Designing a minibinder for an ArsR family regulator

The target is an ArsR family transcriptional regulator from Pseudomonadota.

Target sequence: MQTEPQLQEVLHALANRHRLMIIRWLADPKAHFPIQRDGDLTEDGVCVSFITDKTGLSQPTVTTHMQVLAKAGLVIPTRIKNWVYYRLNDAVAEQFLGELGALLRRS

Starting binder: MDEIEEAFERLFDLLDEIGPPDDEDDKLIVFVELLKLLYPDAPDEELQKIFRKVKKRYKRRKRND

Structure prediction before any mutation:
């Protein structure tokens, strides 16, 4: 059976420890990030600077990771003032989980 | 745990087809965390044991190919 192109792109985007952890944090941002001065953690997403701080990586490296996740459709960027915020794309995440389950849990 | 073991084997095949994790050290974390999405009640220690078992078997199979 052929793997759907969207599933392949999402799975490739998650085949990295940092990107996988970022996605898990964005699935419940209030549990992982402080209140932001601008942008609601849930409605707008998490500022790239908070994601950077939590990973301990450089901001250019985190930006590259976020671009990979965004290209796969897993995260949605929103620009507020001079900063970019990222939130999880719930629809893509739910579809991915269902498709992954269908592939890995087949009888 | 046969179901989870088979799921790991399928994940190895799937990721080998589309592009494995960049770093071999990432594989444990990536595989276990992905399987936790499907089997959230499975203890982490058991998932790690199964991962190591399947990884060894998978590497042996690939070497013989």
């Amino acid at each position: 059976m052929q793997t759907e192109p969207q599933l392949q792109e999402v799975l490739h985007a998650l085949a990295n420890r940092h990107r996988l952890m970022i996605i898990r944090w964005l699935a419940d941002p209030k549990a992982h990030f402080p209140i932001q001065r601008d942008g609601d953690l849930t409605e707008d997403g998490v500022c790239v600077s908070f994601i950077t701080d939590k990973t301990g990586l450089s901001q250019p490296t985190v930006t590259t990771h976020m671009q990979v996740l965004a290209k796969a459709g897993l995260v949605i960027p929103t620009r507020i003032k001079n900063w970019v915020y990222y939130r999880l794309n719930d629809a893509v995440a739910e579809q991915f989980l269902g498709e992954l389950g269908a592939l890995l849990r087949r009888s | 745990m046969d179901e989870i073991e088979e799921a790991f084997e399928r994940l190895f095949d799937l990721l080998d087809e589309i592009g494995p994790p960049d770093d071999e050290d990432d594989k444990l974390i990536v595989f276990v965390e992905l399987l936790k999405l499907l089997y959230p009640d499975a203890p982490d220690e058991e998932l790690q044991k199964i991962f190591r078992k399947v990884k060894k078997r998978y590497k042996r199979r690939k070497r013989n190919d």

The structures and binding effects we discuss are all computed, and would need testing at the bench.

1. If we give the binder E3D, D26S, V30L and L37D, it is predicted to bind far less strongly. The variant has no reliable placement, so consider what it gives up. The binder's E3 and D26 form salt bridges with target R105 and R17, while its V30 rests against target A15, N16 and L20, and its L37 against target L97. Removing a paired charge or putting aspartate against leucine could each be costly. The starting design remains our baseline, the best so far.

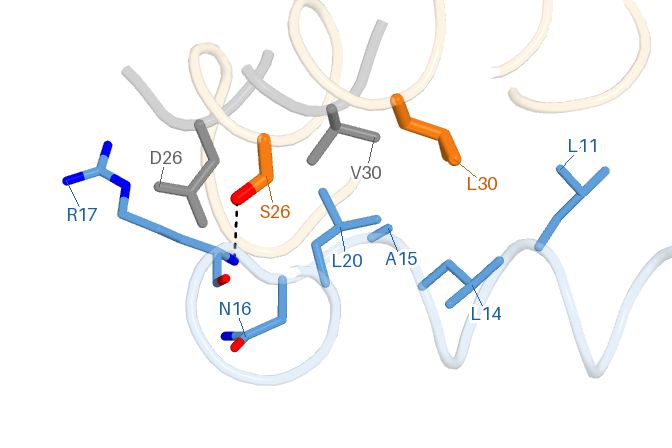
V30L and D26S near target A15, N16, R17 and L20, with old side chains in gray, new ones in orange and target residues in blue. Dashes in these pictures mark polar contacts in a single prediction; the text follows the consensus of the predictions, so the two can differ.

2. E3P and L11M: predicted binding deteriorates versus the baseline. Both sit in the binder's first helix. Methionine reaches target L100 as well as L104, but proline gives up the salt bridge to target R105, and binder L38 also loses touch with that arginine. Those losses may outweigh the extra hydrophobic contact.

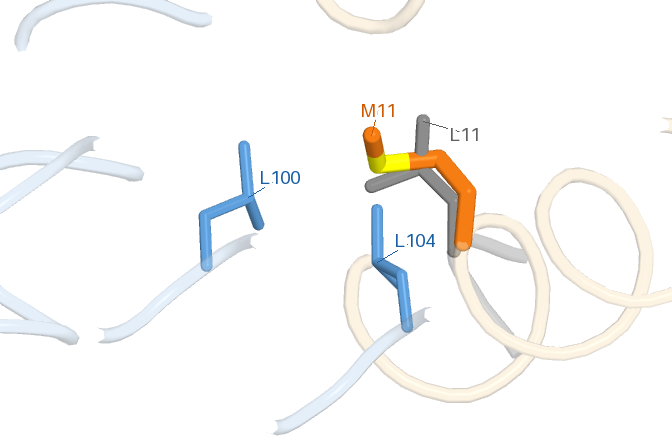
L11M beside target L100 and L104.

3. By the model's reckoning, the I18A and L35M variant is a stronger binder than the baseline. At the end of the first helix, alanine keeps isoleucine's contacts with target Q8 and L11, and its backbone gains a hydrogen bond to target H12. Perhaps the smaller side chain lets the helix settle closer. Binder position 35 only grazes target L104 either way, though we cannot separate the two effects. We carry both forward.

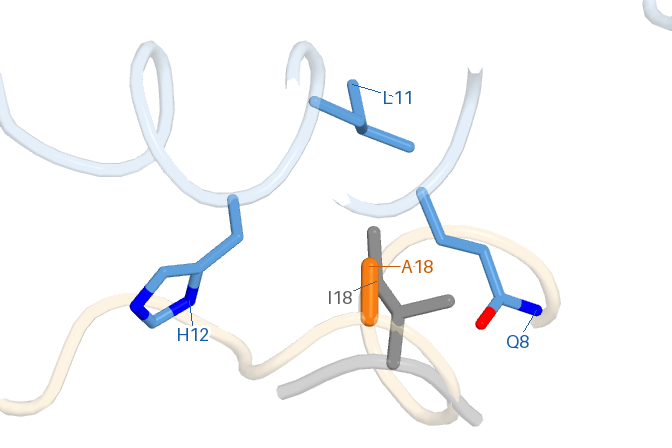
I18A beside target Q8, L11 and H12.

4. If we now introduce L38V, the binder is expected to bind more strongly. In the second helix, valine keeps leucine's contacts with target L100, G101 and R105, lets go of L104 in this model, and adds a hydrogen bond from its backbone to R105. A compact side chain plausibly suits the close approach that the target's glycine allows. V38 joins the baseline.

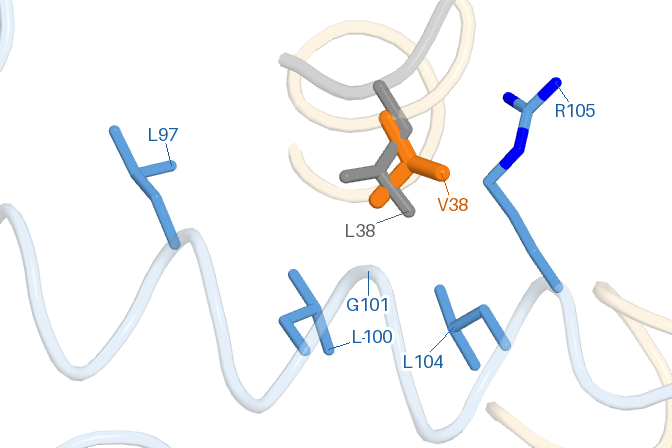
L38V among target L97, L100, G101, L104 and R105.

5. V30F and L34F: computed binding deteriorates sharply versus the baseline. The ring at binder position 34 engages target L11, L14, L20 and F96, which leucine only brushes. The ring at 30, however, trades target N16 and L20 for L14, keeping A15. The binder's L15 loses target L11, and its E17 loses a hydrogen bond to target Q8. Two large rings may push the first helix out of place.

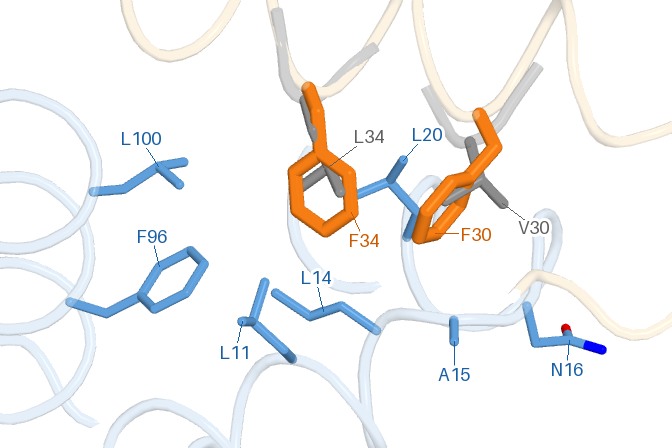
V30F and L34F facing target L11, L14, A15, N16, L20 and F96.

6. By the model's reckoning, the P20Q variant is about as good a binder as the baseline. This proline, in the loop after the binder's first helix, only skims target A15, and glutamine makes no lasting contact. There seems little to lose here, and we keep the baseline.

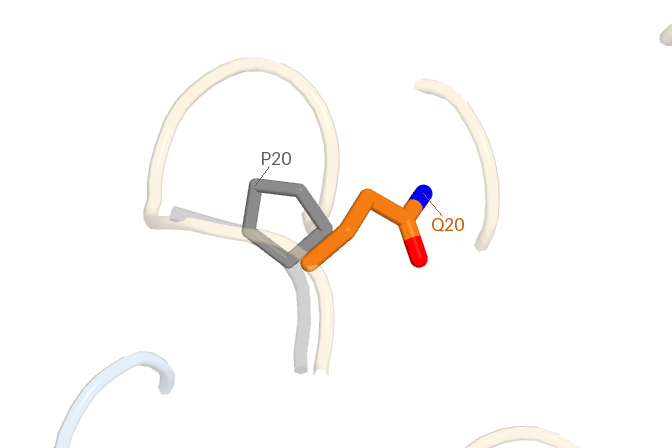
P20Q, with no target residue near enough to show.

7. With F12Y, E17D, P21I and Y39F, the binder is predicted to bind less strongly. Binder position 12 stays clear of the target, while 21 and 39 keep their contacts with target A15 and R105. The visible loss is at binder position 17, where the shorter aspartate no longer hydrogen bonds to target Q8. That may contribute, but so may the other substitutions.

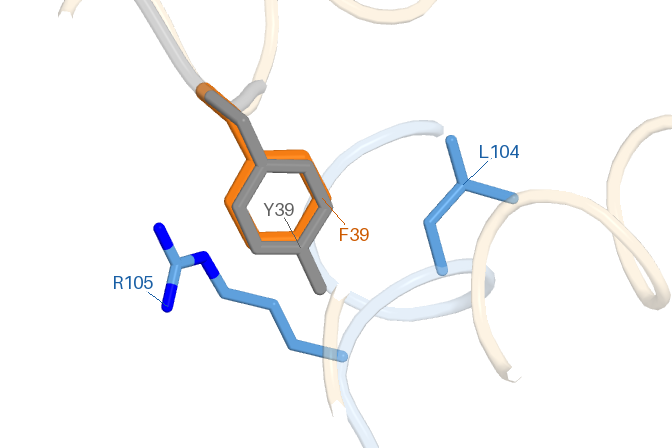
Y39F beside target L104 and R105.

8. V38M: modelled binding deteriorates versus the baseline. Methionine keeps the backbone hydrogen bond to target R105 and the contacts with L100 and G101, but no longer nestles against the arginine. Valine has now outperformed both leucine and methionine, which suggests that this site prefers a short hydrophobic side chain.

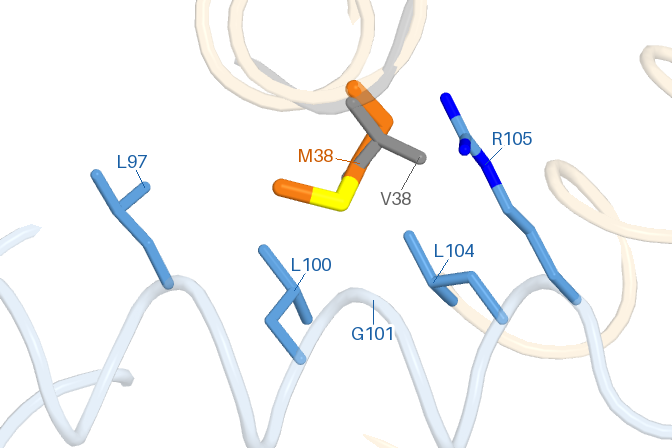
V38M among target L97, L100, G101, L104 and R105.

9. By the model's reckoning, the variant with L14Y, E17Y, G19K and P20W is a weaker binder than the baseline. Binder Y14 extends beyond target L103 to L7, Q8 and L11, and binder W20 lies against target A15. But the binder's Y17 loses the hydrogen bond to Q8, its K19 finds no partner, and its R10 and A18 slip off target L104 and L11, respectively. The added bulk may disturb the existing fit.

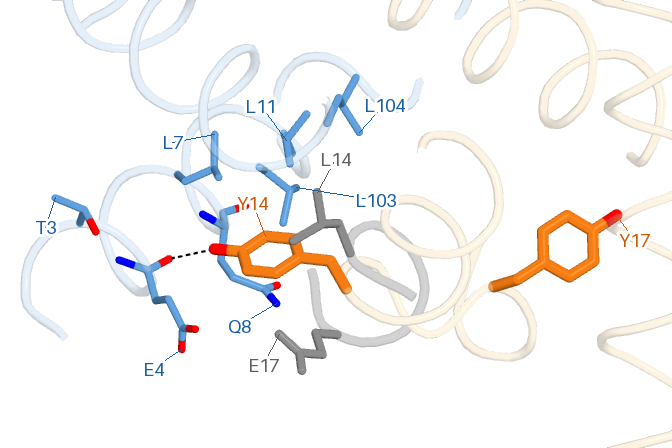
L14Y and E17Y near target L7, Q8, L11 and L103.

10. If we make E5D, E6R, L37M and Y39F, the binder is expected to bind more strongly. The contacts do not explain why. Binder positions 5 and 6 have no lasting partner before or after. Its M37 only brushes target L20, F96 and L97, where leucine sat against L97, and its F39 lies along target R105 as tyrosine did. All four enter the baseline, with no single one credited.

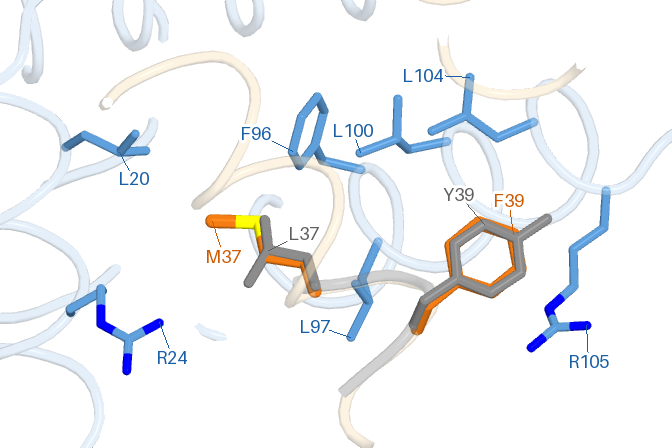
L37M and Y39F near target L20, F96, L97 and R105.

11. A7V, L14Q, I29V and F39Y: predicted binding falls far below the baseline. No trustworthy complex emerges. In the baseline, the binder's A7 and L14 meet target L104 and L103, while its I29 and F39 meet target R17 and R105. Valine might crowd the first site, and polar glutamine may be a poor partner for the leucine at the second.

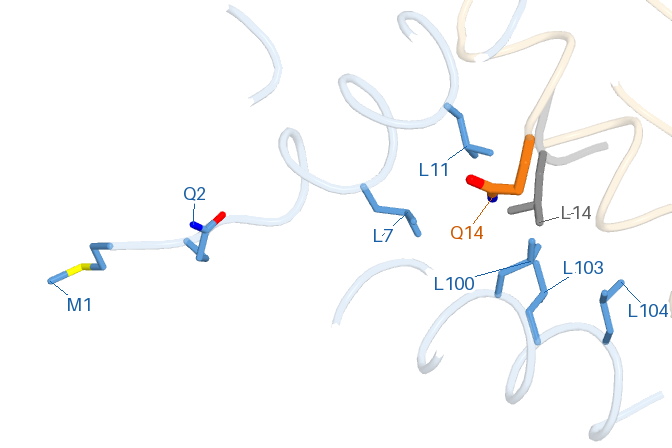
L14Q near target L11, L100, L103 and L104.

12. By the model's reckoning, the variant with E3Q, R10L, L14M and F39M is a far weaker binder than the baseline. Its position on the target is uncertain. Glutamine lacks the charge that pairs binder E3 with target R105, and leucine cannot replace binder R10's hydrogen bonds to the backbone of target L104 and R106. The methionines also alter residues touching target L103 and R105, so several supports are plausibly weakened together.

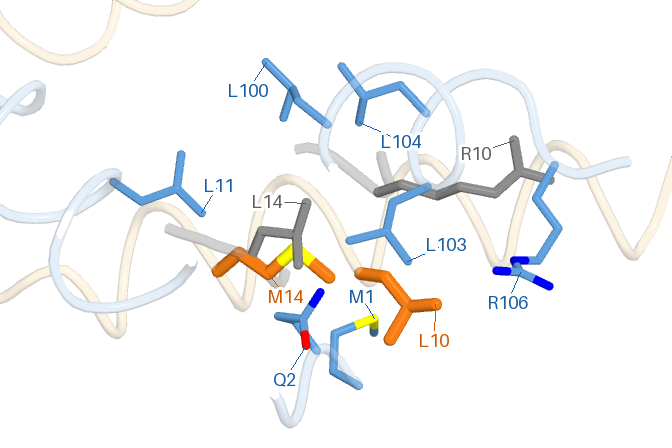
L14M and R10L, overlaid on the earlier design's pose, near target L103, L104 and R106.

13. Given L11N, L14M, E17Y and V30A, the binder is predicted to bind far less strongly. Again we have no dependable arrangement to inspect. Asparagine puts a polar group near target L100 and L104, methionine changes the partner of L103, and tyrosine removes the glutamate bonded to Q8. Alanine may also be too small to span target A15, N16 and L20.

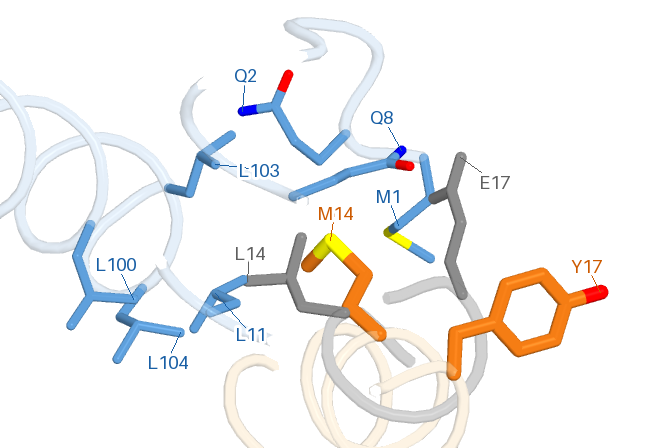
L14M and E17Y, overlaid on the earlier design's pose, near target Q8, L11 and L103.

14. D44K: computed binding holds roughly steady versus the baseline. This position in the binder's third helix has no persistent target contact with either charge. Binder K36 also moves away from the like-charged target R24, without evident benefit. The baseline stays.

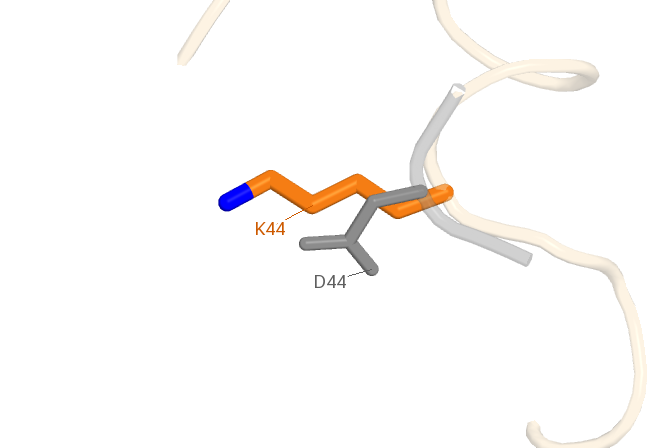
D44K, with no target residue within drawing range.

15. By the model's reckoning, the F12Y and P20Q variant is a weaker binder than the baseline. Neither new side chain holds on to the target, so contacts offer little explanation. Since P20Q alone was neutral on an earlier baseline, suspicion falls on F12Y, whose hydroxyl might disturb the binder's own fold.

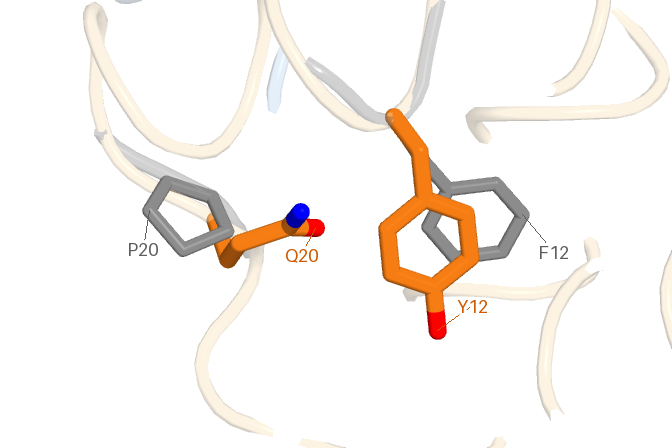
P20Q and F12Y, with no target residue close enough to appear.

16. If we make P20Q alone, the binder is expected to bind about as strongly. The faint touch on target A15 disappears, and binder L14 picks up target L11. We leave the baseline unchanged, with firmer grounds to infer that F12Y causes the previous step's loss.

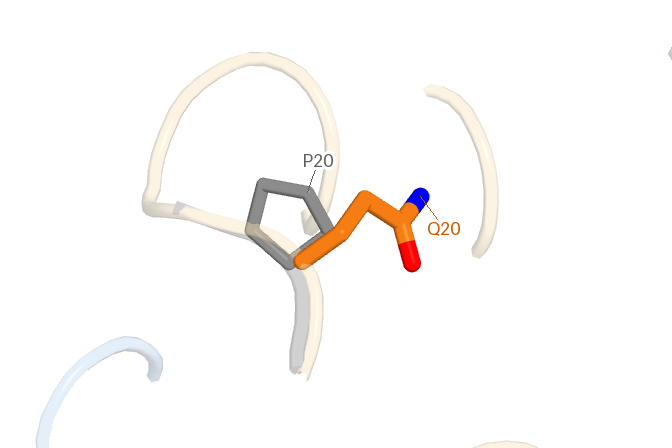
P20Q, with no target residue in the close-up.

17. A7D and D26Y: predicted binding deteriorates steeply versus the baseline. The model cannot settle on a complex. Aspartate at binder position 7 would put a charge against hydrophobic target L104, while tyrosine at 26 removes the charge paired with target R17. Either mismatch could account for the result.

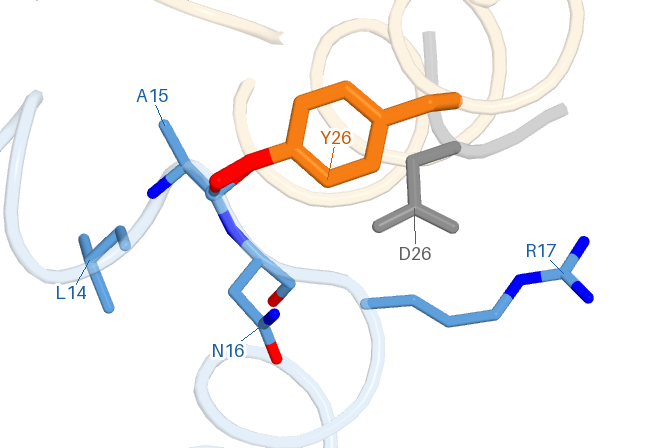
D26Y near target L14, A15, N16 and R17.

18. By the model's reckoning, the K49A variant is about as good a binder as the baseline. Neither side chain engages the target from this spot in the third helix. Binder L34 loses target F96, and binder K36 again leaves target R24, with little net effect. We retain lysine.

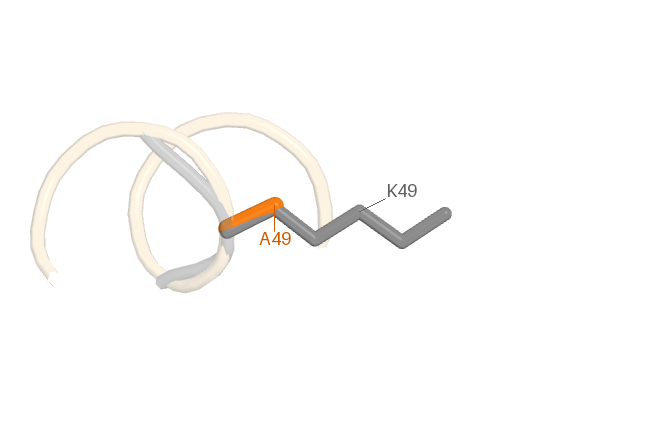
K49A, with no target residue nearby to draw.

19. With A18H, G19H, D26E and I29Y, the binder is predicted to bind less strongly. Both histidines touch target H12, but binder position 18 loses its backbone hydrogen bond there and its contacts with target Q8 and L11. Binder E17 also lets go of Q8. Binder E26 hydrogen bonds to target N16 and the backbone of R17 but lacks the salt bridge, while binder Y29 adds target L20. The new contacts apparently fail to repay those lost.

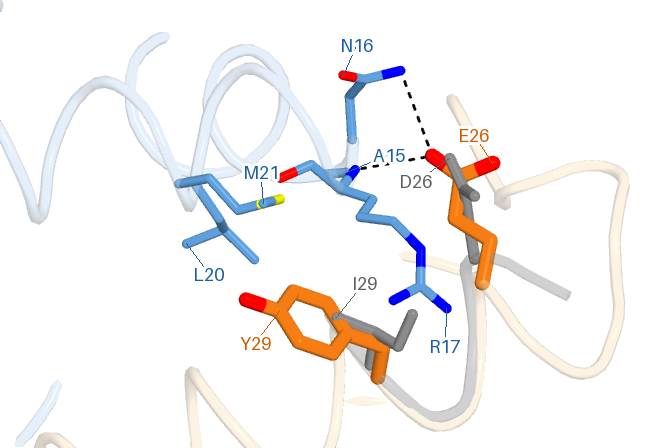
D26E and I29Y near target N16, R17 and L20.

The best design is therefore the baseline from step 10, carrying E5D, E6R, I18A, L35M, L37M, L38V and Y39F. It is predicted to bind far more strongly than the start, with a confidently modelled interface.

Final binder: MDEIDRAFERLFDLLDEAGPPDDEDDKLIVFVELMKMVFPDAPDEELQKIFRKVKKRYKRRKRND

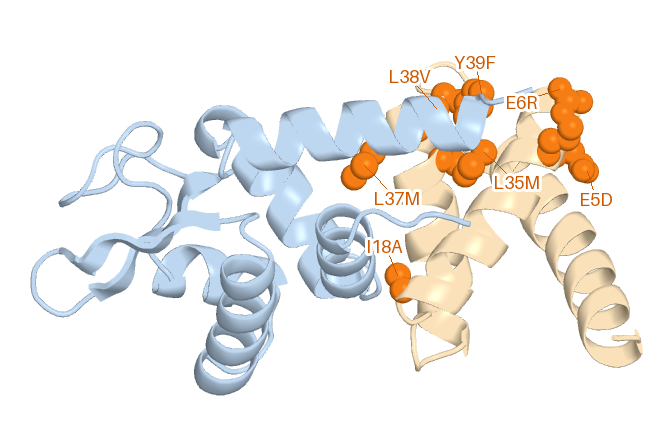
The final complex, with the target in pale blue, the binder in pale orange and side chains that differ from the start as orange spheres.

So what does this target want? The predictions favor compact hydrophobic side chains where the binder comes close. The clearest case is binder V38, against target L100, G101, L104 and R105. They also favor keeping binder A7 against target L104, A18 beside target Q8, L11 and H12, and V30 against target A15, N16 and L20, although that evidence comes from combined substitutions. Binder leucines 14, 15 and 34 cover target L103, L11, and L14 with F96, respectively, while binder I29 and F39 lie along target R17 and R105.

Around this core, the favored designs keep polar partners matched: binder E3, D26 and E33 with target R105, R17 and R24, binder E17 with target Q8, and binder R10 with the backbone of target L104 and R106. The predictions argue against removing those partners, placing charges against the target's leucines, or adding bulky rings at close-fitting sites. They also favor leaving binder F12 alone, while binder positions 20, 44 and 49 appear to tolerate the substitutions tried singly.